Engineer: Which surface does this antibody Fv cover on its target, the ricin B lectin domain-containing protein from Coprinopsis cinerea?

Target: MEPGRYRVINVKGGTALDLDINNNSTVHGWAFHGGDNQLWDFEHIGDNIWTICNANTGGYLAIVNGIAGDGVKAVSWADPFEIGVPDTAFHLDLSDHGNSADGTAVQVWNASDGRNQCWVVEEA

Starting design: VH: EVQLVESGGGLVQPGGSLRLSCAASGFTLSDYAIHWVRQAPGKGLEWVASIDPRRGITSYADSVKGRFTISADTSKNTAYLQMNSLRAEDTAVYYCARRDRSGRLLTEPPRDGFAYWGQGTLVTVSS VL: DIQMTQSPSSLSASVGDRVTITCRASQSIEIFVAWYQQKPGKAPKLLIYSASTLQSGVPSRFSGSRSGTDFTLTISSLQPEDFATYYCQQGQILPLTFGQGTKVEIK

Backbone model:
Amino acid sequence: MEPGRYRVINVKGGTALDLDINNNSTVHGWAFHGGDNQLWDFEHIGDNIWTICNANTGGYLAIVNGIAGDGVKAVSWADPFEIGVPDTAFHLDLSDHGNSADGTAVQVWNASDGRNQCWVVEEA
Amino acid sequence: EVQLVESGGGLVQPGGSLRLSCAASGFTLSDYAIHWVRQAPGKGLEWVASIDPRRGITSYADSVKGRFTISADTSKNTAYLQMNSLRAEDTAVYYCARRDRSGRLLTEPPRDGFAYWGQGTLVTVSS
Amino acid sequence: DIQMTQSPSSLSASVGDRVTITCRASQSIEIFVAWYQQKPGKAPKLLIYSASTLQSGVPSRFSGSRSGTDFTLTISSLQPEDFATYYCQQGQILPLTFGQGTKVEIK
């Protein structure tokens, strides 16, 4: 996978990884419309470690501070947050079993075979 | 031992310039965002600017945007704040600060507080 | 920008008192609130991060809590070394913002 700007689409819900433009904090699923808040800059920093930045704000895709666990929310964060590509214990998860409704929360969850944890990364 | 040391403060006339330094030791500068926070005499704390030294991404408070430039020299393990067009309201103690840890998915949750501060350097803007 | 409305601006208390300082965020910031102690002429010292997590080396009489966008710092039994100014801070969204501060004075 090359560094670059991508849209990230949930396989089950069909919605895009979206930074809520009303608060610049919440990461959720939203119908794709191509706005910069739905585009993410992937940068490789070494050893299968990446940062993922929102194109609209420059904020980093992260999780809520605390111990990682099922249902921990994805958020935007002001400082670099590292993401290991083969971190297979937890996945980005479109909540409510991949509900396609706009505003459905994105979280981390233990790996499962659920398509709500599968995302298509496409060049913008 | 993590340490941050500010230098470069002093007395300057309005419209003048200063460059502050934040020398880092005990960690690799490129692994952490560096923030500048200032405190006017008798006043509260105000965030000023930040840099991600690895990517060169910078951010500024509206009060300083266009006048201040944050930068980093990873070979010297030092961050800088270039302050131009200084005004009386820029008079403050300037701190550099860093969070306890960069976050990493599944191993290192983000820690949102500034665990490390320098001792500050005073900038006085006065005729 | 996220406003952090801190209260009270000052308080007087005696050694042994329970002290409560509050901070309200103008929007959701999840748990991303830190609390600092600052003494005259010194840099701020981190007490609490993530709303309720005690920083290493900080005495257990300090605690933090969250209810929605309302955040509280509590000192369960005030000690002589706790007379200082306290600040809350949201650390999630740039520009990062601080409360106005609470000066805790000896009664």
């Amino acid at each position: 996978m090359e560094p670059g700007r991508y849209r990230v689409i949930n396989v089950k819900g069909g919605t895009a990884l979206d930074l809520d433009i009303n608060n610049n904090s919440t990461v959720h699923g939203w119908a794709f419309h191509g706005g910069d808040n739905q585009l993410w800059d992937f940068e490789h920093i070494g050893d299968n470690i990446w940062t993922i930045c929102n194109a609209n704000t420059g904020g980093y895709l992260a999780i809520v501070n605390g111990i990682a666990g099922d249902g921990v929310k994805a958020v935007s964060w002001a400082d670099p947050f590292e993401i290991g590509v083969p971190d297979t214990a937890f996945h980005l998860d479109l909540s409510d079993h991949g509900n396609s409704a706009d505003g459905t929360a994105v979280q981390v969850w233990n790996a499962s075979d659920g398509r709500n944890q599968c995302w298509v990364v496409e060049e913008a | 031992e993590v340490q941050l040391v500010e230098s470069g403060g002093g007395l300057v006339q309005p419209g003048g310039s200063l460059r502050l330094s934040c020398a880092a030791s005990g960690f690799t500068l490129s692994d952490y965002a560096i923030h500048w926070v200032r405190q006017a005499p008798g006043k509260g704390l105000e965030w000023v600017a930040s840099i991600d030294p690895r990517r060169g991404i910078t951010s500024y408070a509206d009060s300083v945007k266009g006048r201040f430039t944050i930068s980093a020299d990873t070979s010297k393990n030092t961050a800088y704040l270039q302050m131009n067009s200084l005004r009386a309201e820029d008079t403050a103690v300037y701190y550099c600060a860093r969070r306890d840890r960069s976050g990493r998915l599944l191993t290192e949750p983000p820690r949102d507080g500034f665990a490390y501060w320098g001792q500050g350097t005073l900038v006085t803007v006065s005729s | 920008d996220i406003q952090m409305t801190q209260s009270p601006s000052s308080l007087s208390a005696s050694v042994g008192d329970r002290v409560t300082i509050t901070c309200r965020a103008s929007q959701s910031i999840e748990i991303f609130v830190a609390w600092y102690q600052q003494k005259p002429g010194k840099a701020p010292k981190l007490l609490i991060y993530s709303a309720s997590t005690l920083q290493s080396g900080v005495p257990s009489r300090f605690s933090g809590s969250r209810s929605g966008t309302d955040f509280t710092l509590t000192i369960s039994s005030l000690q002589p070394e706790d007379f200082a100014t306290y600040y809350c801070q949201q650390g999630q969204i740039l520009p990062l913002t601080f409360g106005q501060g609470t000066k805790v004075e000896i009664k």

Analyst: It covers strands and loops around target W77 and F81, bordered by acidic D79 and E82. Numbering is sequential along each chain, and I call binder residues heavy or light. Structures and outcomes alike are computed, with nothing measured in a lab.

Engineer: What does light F32K do in the first round?

Analyst: The phenylalanine rests against target V64, V75 and W77. With lysine, predicted binding is weaker. The complex cannot be placed reliably, but a charge probably suits this hydrophobic patch poorly.

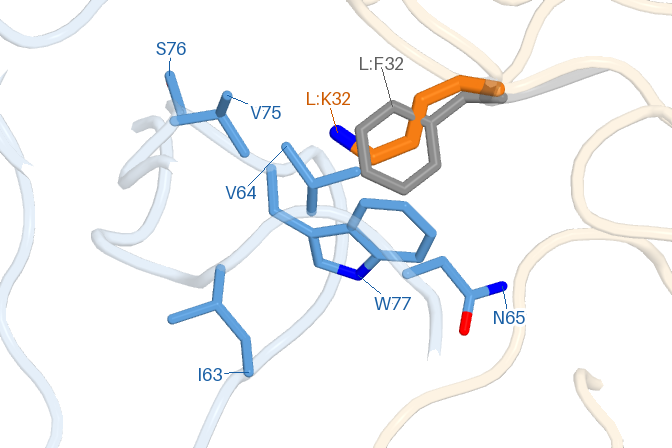
Light F32K laid onto the earlier pose near target V64, V75 and W77, with the old side chain gray, the new one orange and target residues blue. Only one of the repeated predictions is pictured each time, with dashes for its possible hydrogen bonds; the text goes by what most predictions agree on, which may be fewer bonds.

Engineer: And heavy R99L?

Analyst: The arginine lies against target W77 and forms a salt bridge with D79. The edit weakens predicted binding. No dependable structure emerges, though leucine's inability to pair with that acid is a likely cause.

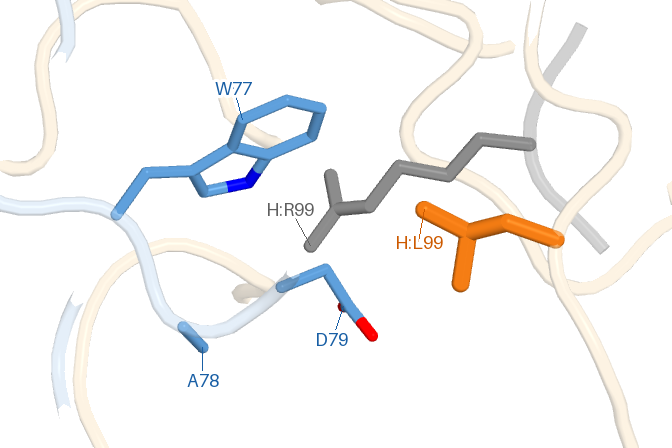
Heavy R99L beside target W77, A78 and D79.

Engineer: What about heavy P110I with light L96F?

Analyst: The proline contacts target W77 and F81, while the leucine grazes A78. Predicted binding is essentially unchanged, so neither edit is kept. Isoleucine retains both aromatic partners and phenylalanine settles against target A78, but heavy P109 loses target G66. Gains and losses may cancel.

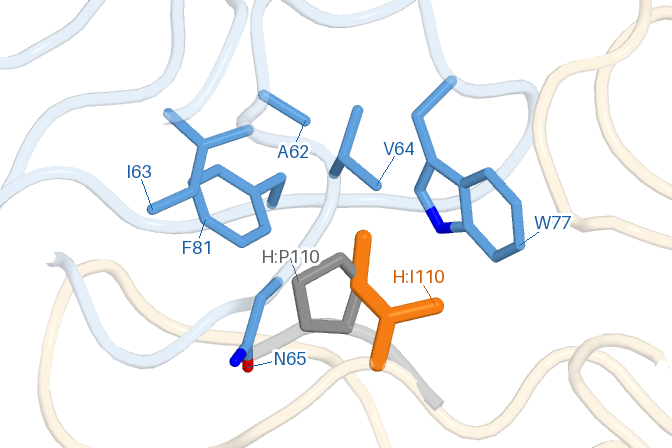
Heavy P110I near target W77 and F81.

Engineer: How does heavy R104V fare?

Analyst: This arginine leans on target I49 and E82. Predicted binding comes out weaker. The new contacts are uncertain, but valine may lack the reach and positive charge that suit this acidic edge.

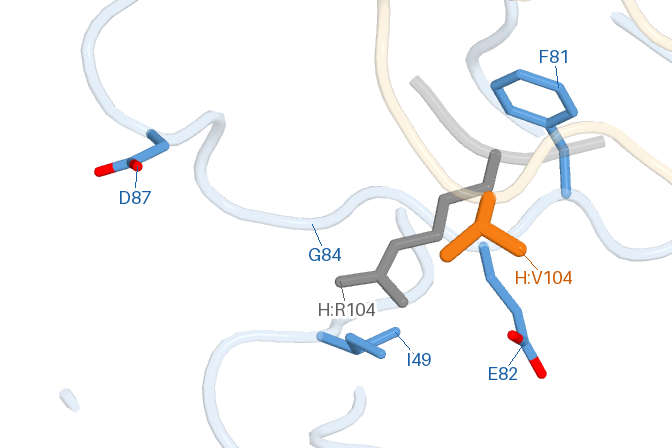
Heavy R104V near target I49, E82 and D87.

Engineer: What happens with light G91L?

Analyst: The glycine only brushes target W77 and A78. Leucine gives weaker predicted binding. Without a trustworthy pose, I can only infer that there is little room for a side chain.

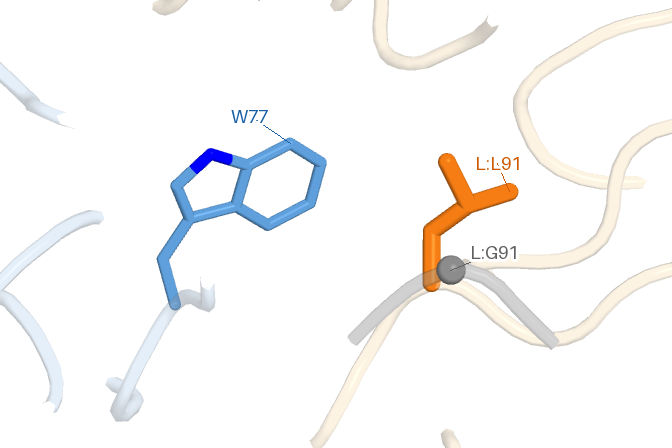
Light G91L laid onto the earlier pose beside target W77.

Engineer: And light F32E?

Analyst: This replaces the ring lying on target V64, V75 and W77. Predicted binding is weaker, and the arrangement is unresolved. Since both charges do poorly, losing the hydrophobic ring probably matters more than the sign of the charge.

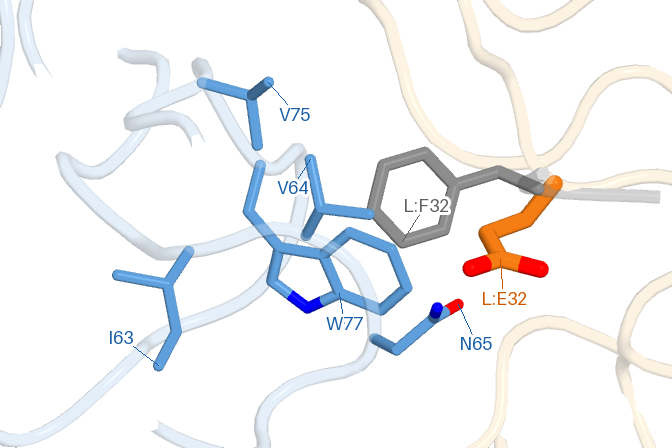
Light F32E near target V64, V75 and W77.

Engineer: What about light Q27H with light E30D?

Analyst: The glutamine hydrogen-bonds to the backbone of target N23, and the glutamate touches V64 and pairs with K73. Together, the edits weaken predicted binding, leaving no reliable pose. Aspartate may be too short, or histidine may miss the hydrogen bond, but neither effect is isolated.

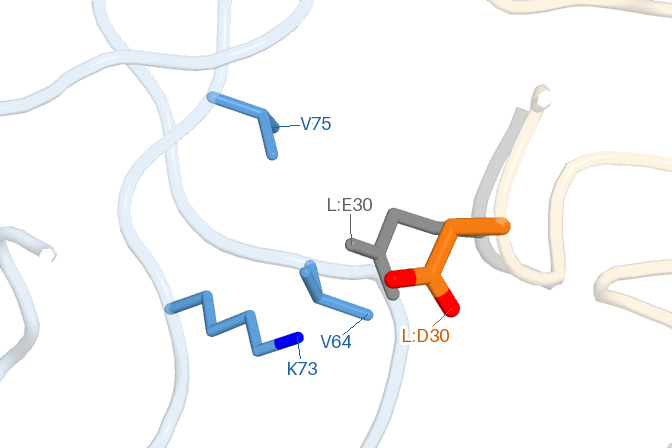
Light E30D laid onto the earlier pose near target V64, K73 and V75.

Engineer: What does heavy G103R do?

Analyst: The glycine shares a backbone hydrogen bond with target E82. Predicted binding weakens, so the start remains the best design so far. The variant's geometry is unclear, but a side chain could crowd or reshape this part of CDR-H3.

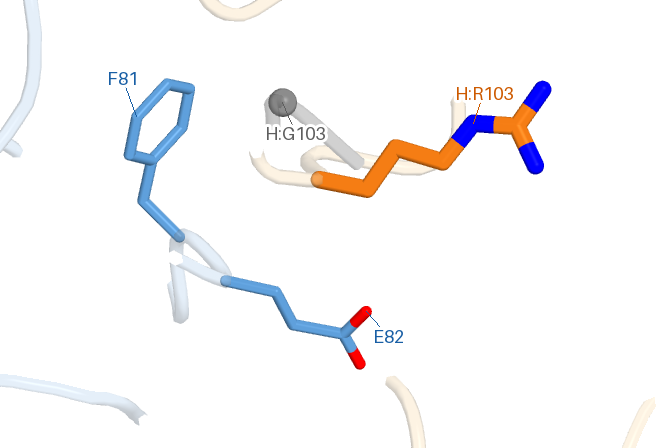
Heavy G103R beside target F81 and E82.

Engineer: And heavy P110I with light S28N?

Analyst: The proline sits on target W77 and F81, and the serine skims S25. Predicted binding is stronger, making this the best design so far. Both positions keep their partners, while heavy R55 gains a salt bridge to target D41. The local contacts don't explain the gain, and neither edit appears alone, so neither gets the credit.

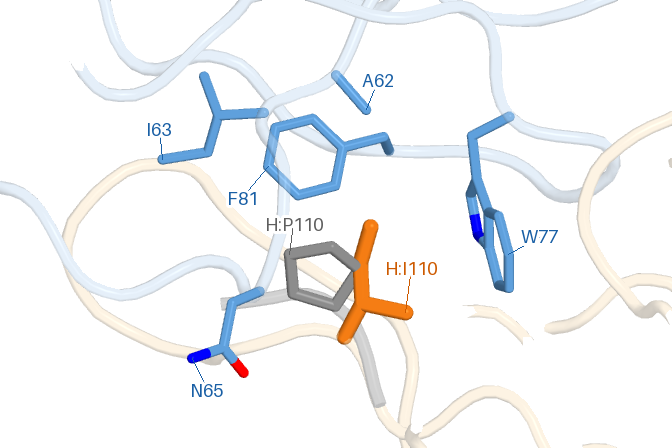
Heavy P110I near target I63, W77 and F81.

Engineer: From there, what about heavy L106M with light L94Y?

Analyst: Heavy L106 touches target A68, T88 and F90, and light L94 touches target A78. The pair strengthens predicted binding, and both edits carry forward. Methionine lies among target I63, A68, F81, I83 and V108, with a backbone hydrogen bond to A68, while tyrosine keeps A78. Other contacts shift: heavy G103 loses its backbone bond, and heavy A33 eases off target D79. Flexible methionine may fit the hydrophobic cluster better, though tyrosine could also contribute.

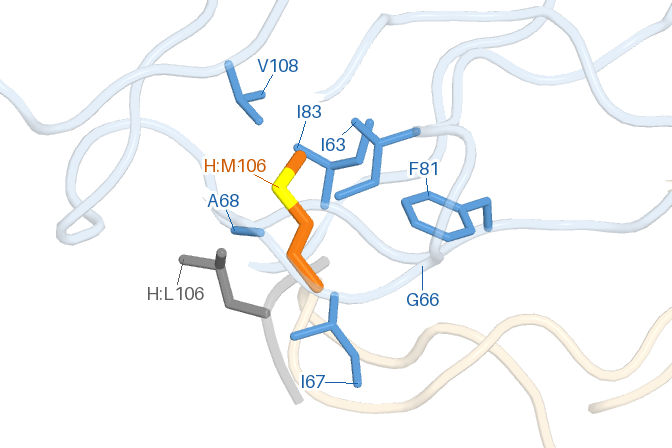
Heavy L106M among target I63, A68, F81, I83 and V108.

Engineer: How does heavy R54M compare?

Analyst: The arginine now has only a glancing contact with target I45. Predicted binding is weaker than for the best design so far. Methionine touches the same residue just as lightly, so the contacts offer no explanation.

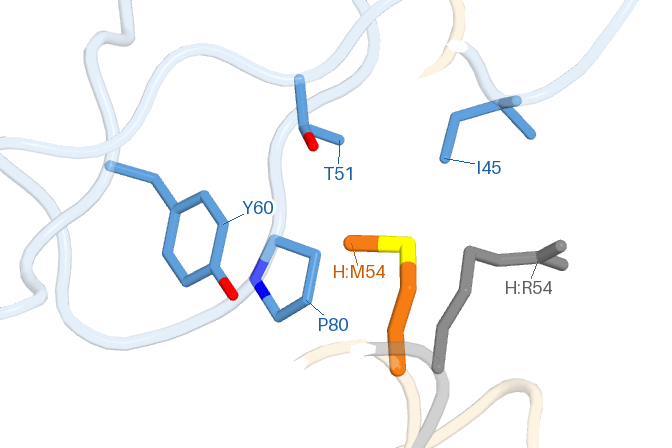
Heavy R54M near target I45, Y60 and P80.

Engineer: And heavy A33L?

Analyst: The alanine hardly reaches target D79 and P80. Leucine brings stronger predicted binding and joins the best design so far. It presses against target D79, plausibly filling a gap. Heavy R55 switches its salt bridge from target E43 to E82, light N28 gains a hydrogen bond to target T26, and heavy D52 loses one to target Y60.

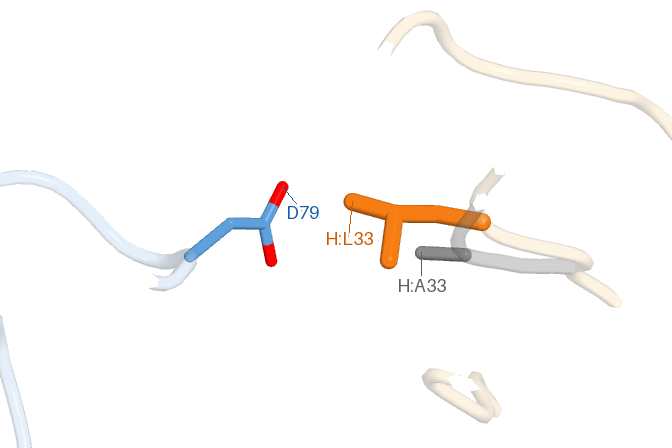
Heavy A33L beside target D79, with the old binder laid onto the new pose.

Engineer: What happens with heavy E108K and heavy I110V?

Analyst: The glutamate skirts target N65, G66 and I67, while the isoleucine contacts G66, W77 and F81. Predicted binding becomes far weaker. Lysine only grazes target G66, and valine keeps the aromatics but loses G66. Heavy R55 also loses its bridge to target E82. The charge reversal, the smaller side chain or both could be responsible.

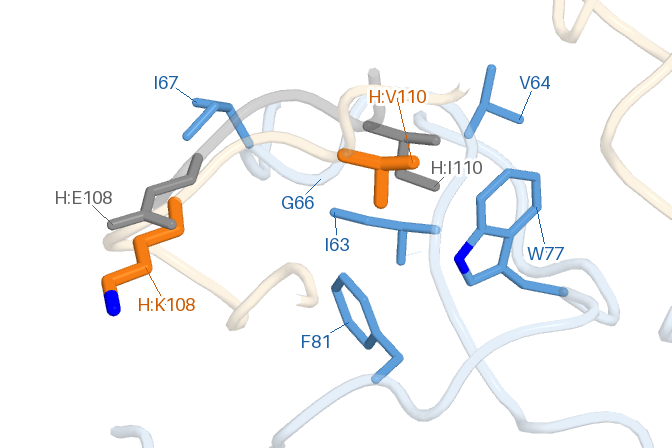
Heavy I110V and E108K near target G66, I67, W77 and F81.

Engineer: What about heavy G103D with light Y94W?

Analyst: The glycine lightly touches target F81 and E82. The tyrosine rests on target A78 and now hydrogen-bonds to D79. This round gives much weaker predicted binding and no credible placement. Tryptophan lacks tyrosine's hydroxyl, and replacing glycine may again disturb the loop, but their effects cannot be separated.

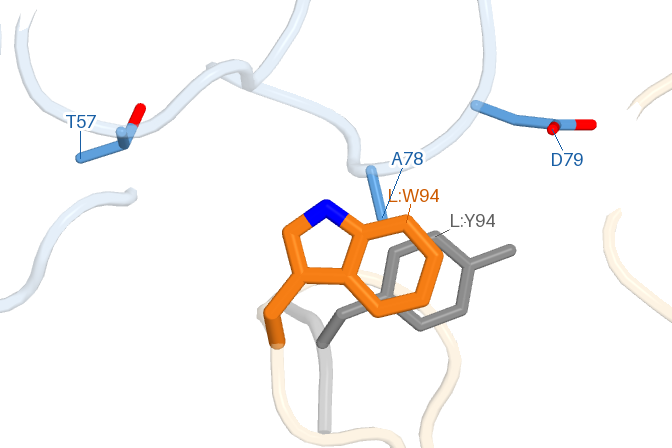
Light Y94W near target T57, A78 and D79.

Engineer: And heavy D52N?

Analyst: The aspartate just brushes target P80. With asparagine, predicted binding is weaker. It gains a hydrogen bond to target Y60, but heavy R55 trades target P80 and E82 for E43, and light N28 loses its bond to target T26. Those shifts may outweigh the new bond.

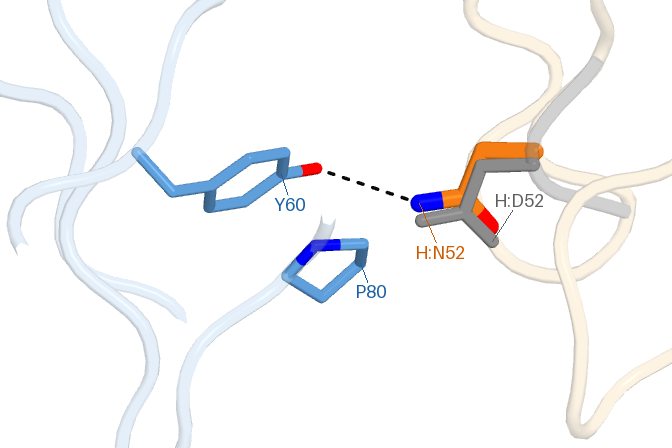
Heavy D52N near target Y60 and P80, with the old binder laid onto the new pose.

Engineer: Which design is best overall?

Analyst: The one carrying heavy A33L, L106M and P110I with light S28N and L94Y. Its predicted binding is far stronger than the start's, with moderate confidence in the modelled interface.

Final design: VH: EVQLVESGGGLVQPGGSLRLSCAASGFTLSDYLIHWVRQAPGKGLEWVASIDPRRGITSYADSVKGRFTISADTSKNTAYLQMNSLRAEDTAVYYCARRDRSGRLMTEPIRDGFAYWGQGTLVTVSS VL: DIQMTQSPSSLSASVGDRVTITCRASQNIEIFVAWYQQKPGKAPKLLIYSASTLQSGVPSRFSGSRSGTDFTLTISSLQPEDFATYYCQQGQIYPLTFGQGTKVEIK

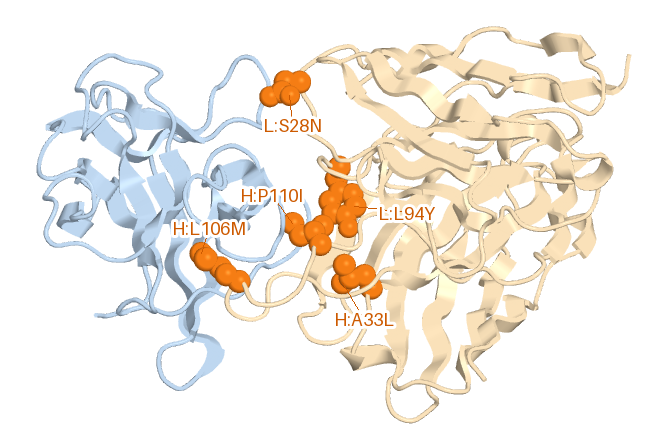
The whole final complex, with the target pale blue, the binder pale orange and side chains that differ from the start as orange spheres.

Engineer: So what does this target want from a binder?

Analyst: The predictions favor hydrophobic cover around target W77 and F81: an aromatic ring at light 32, isoleucine at heavy 110 and methionine at heavy 106. At the acidic border, they favor heavy R99 and R104 pairing with target D79 and E82, respectively, and heavy L33 and light Y94 meeting target D79. Light Q27, N28 and E30 supply polar contacts at the rim. Of the retained edits, only heavy A33L shows its benefit alone.

They disfavor charge at light 32, shorter nonpolar replacements for heavy R54, R99 or R104, asparagine at heavy 52, and added bulk at light G91 or heavy G103. The combination of heavy E108K and I110V is also one to avoid, as is heavy G103D with light Y94W.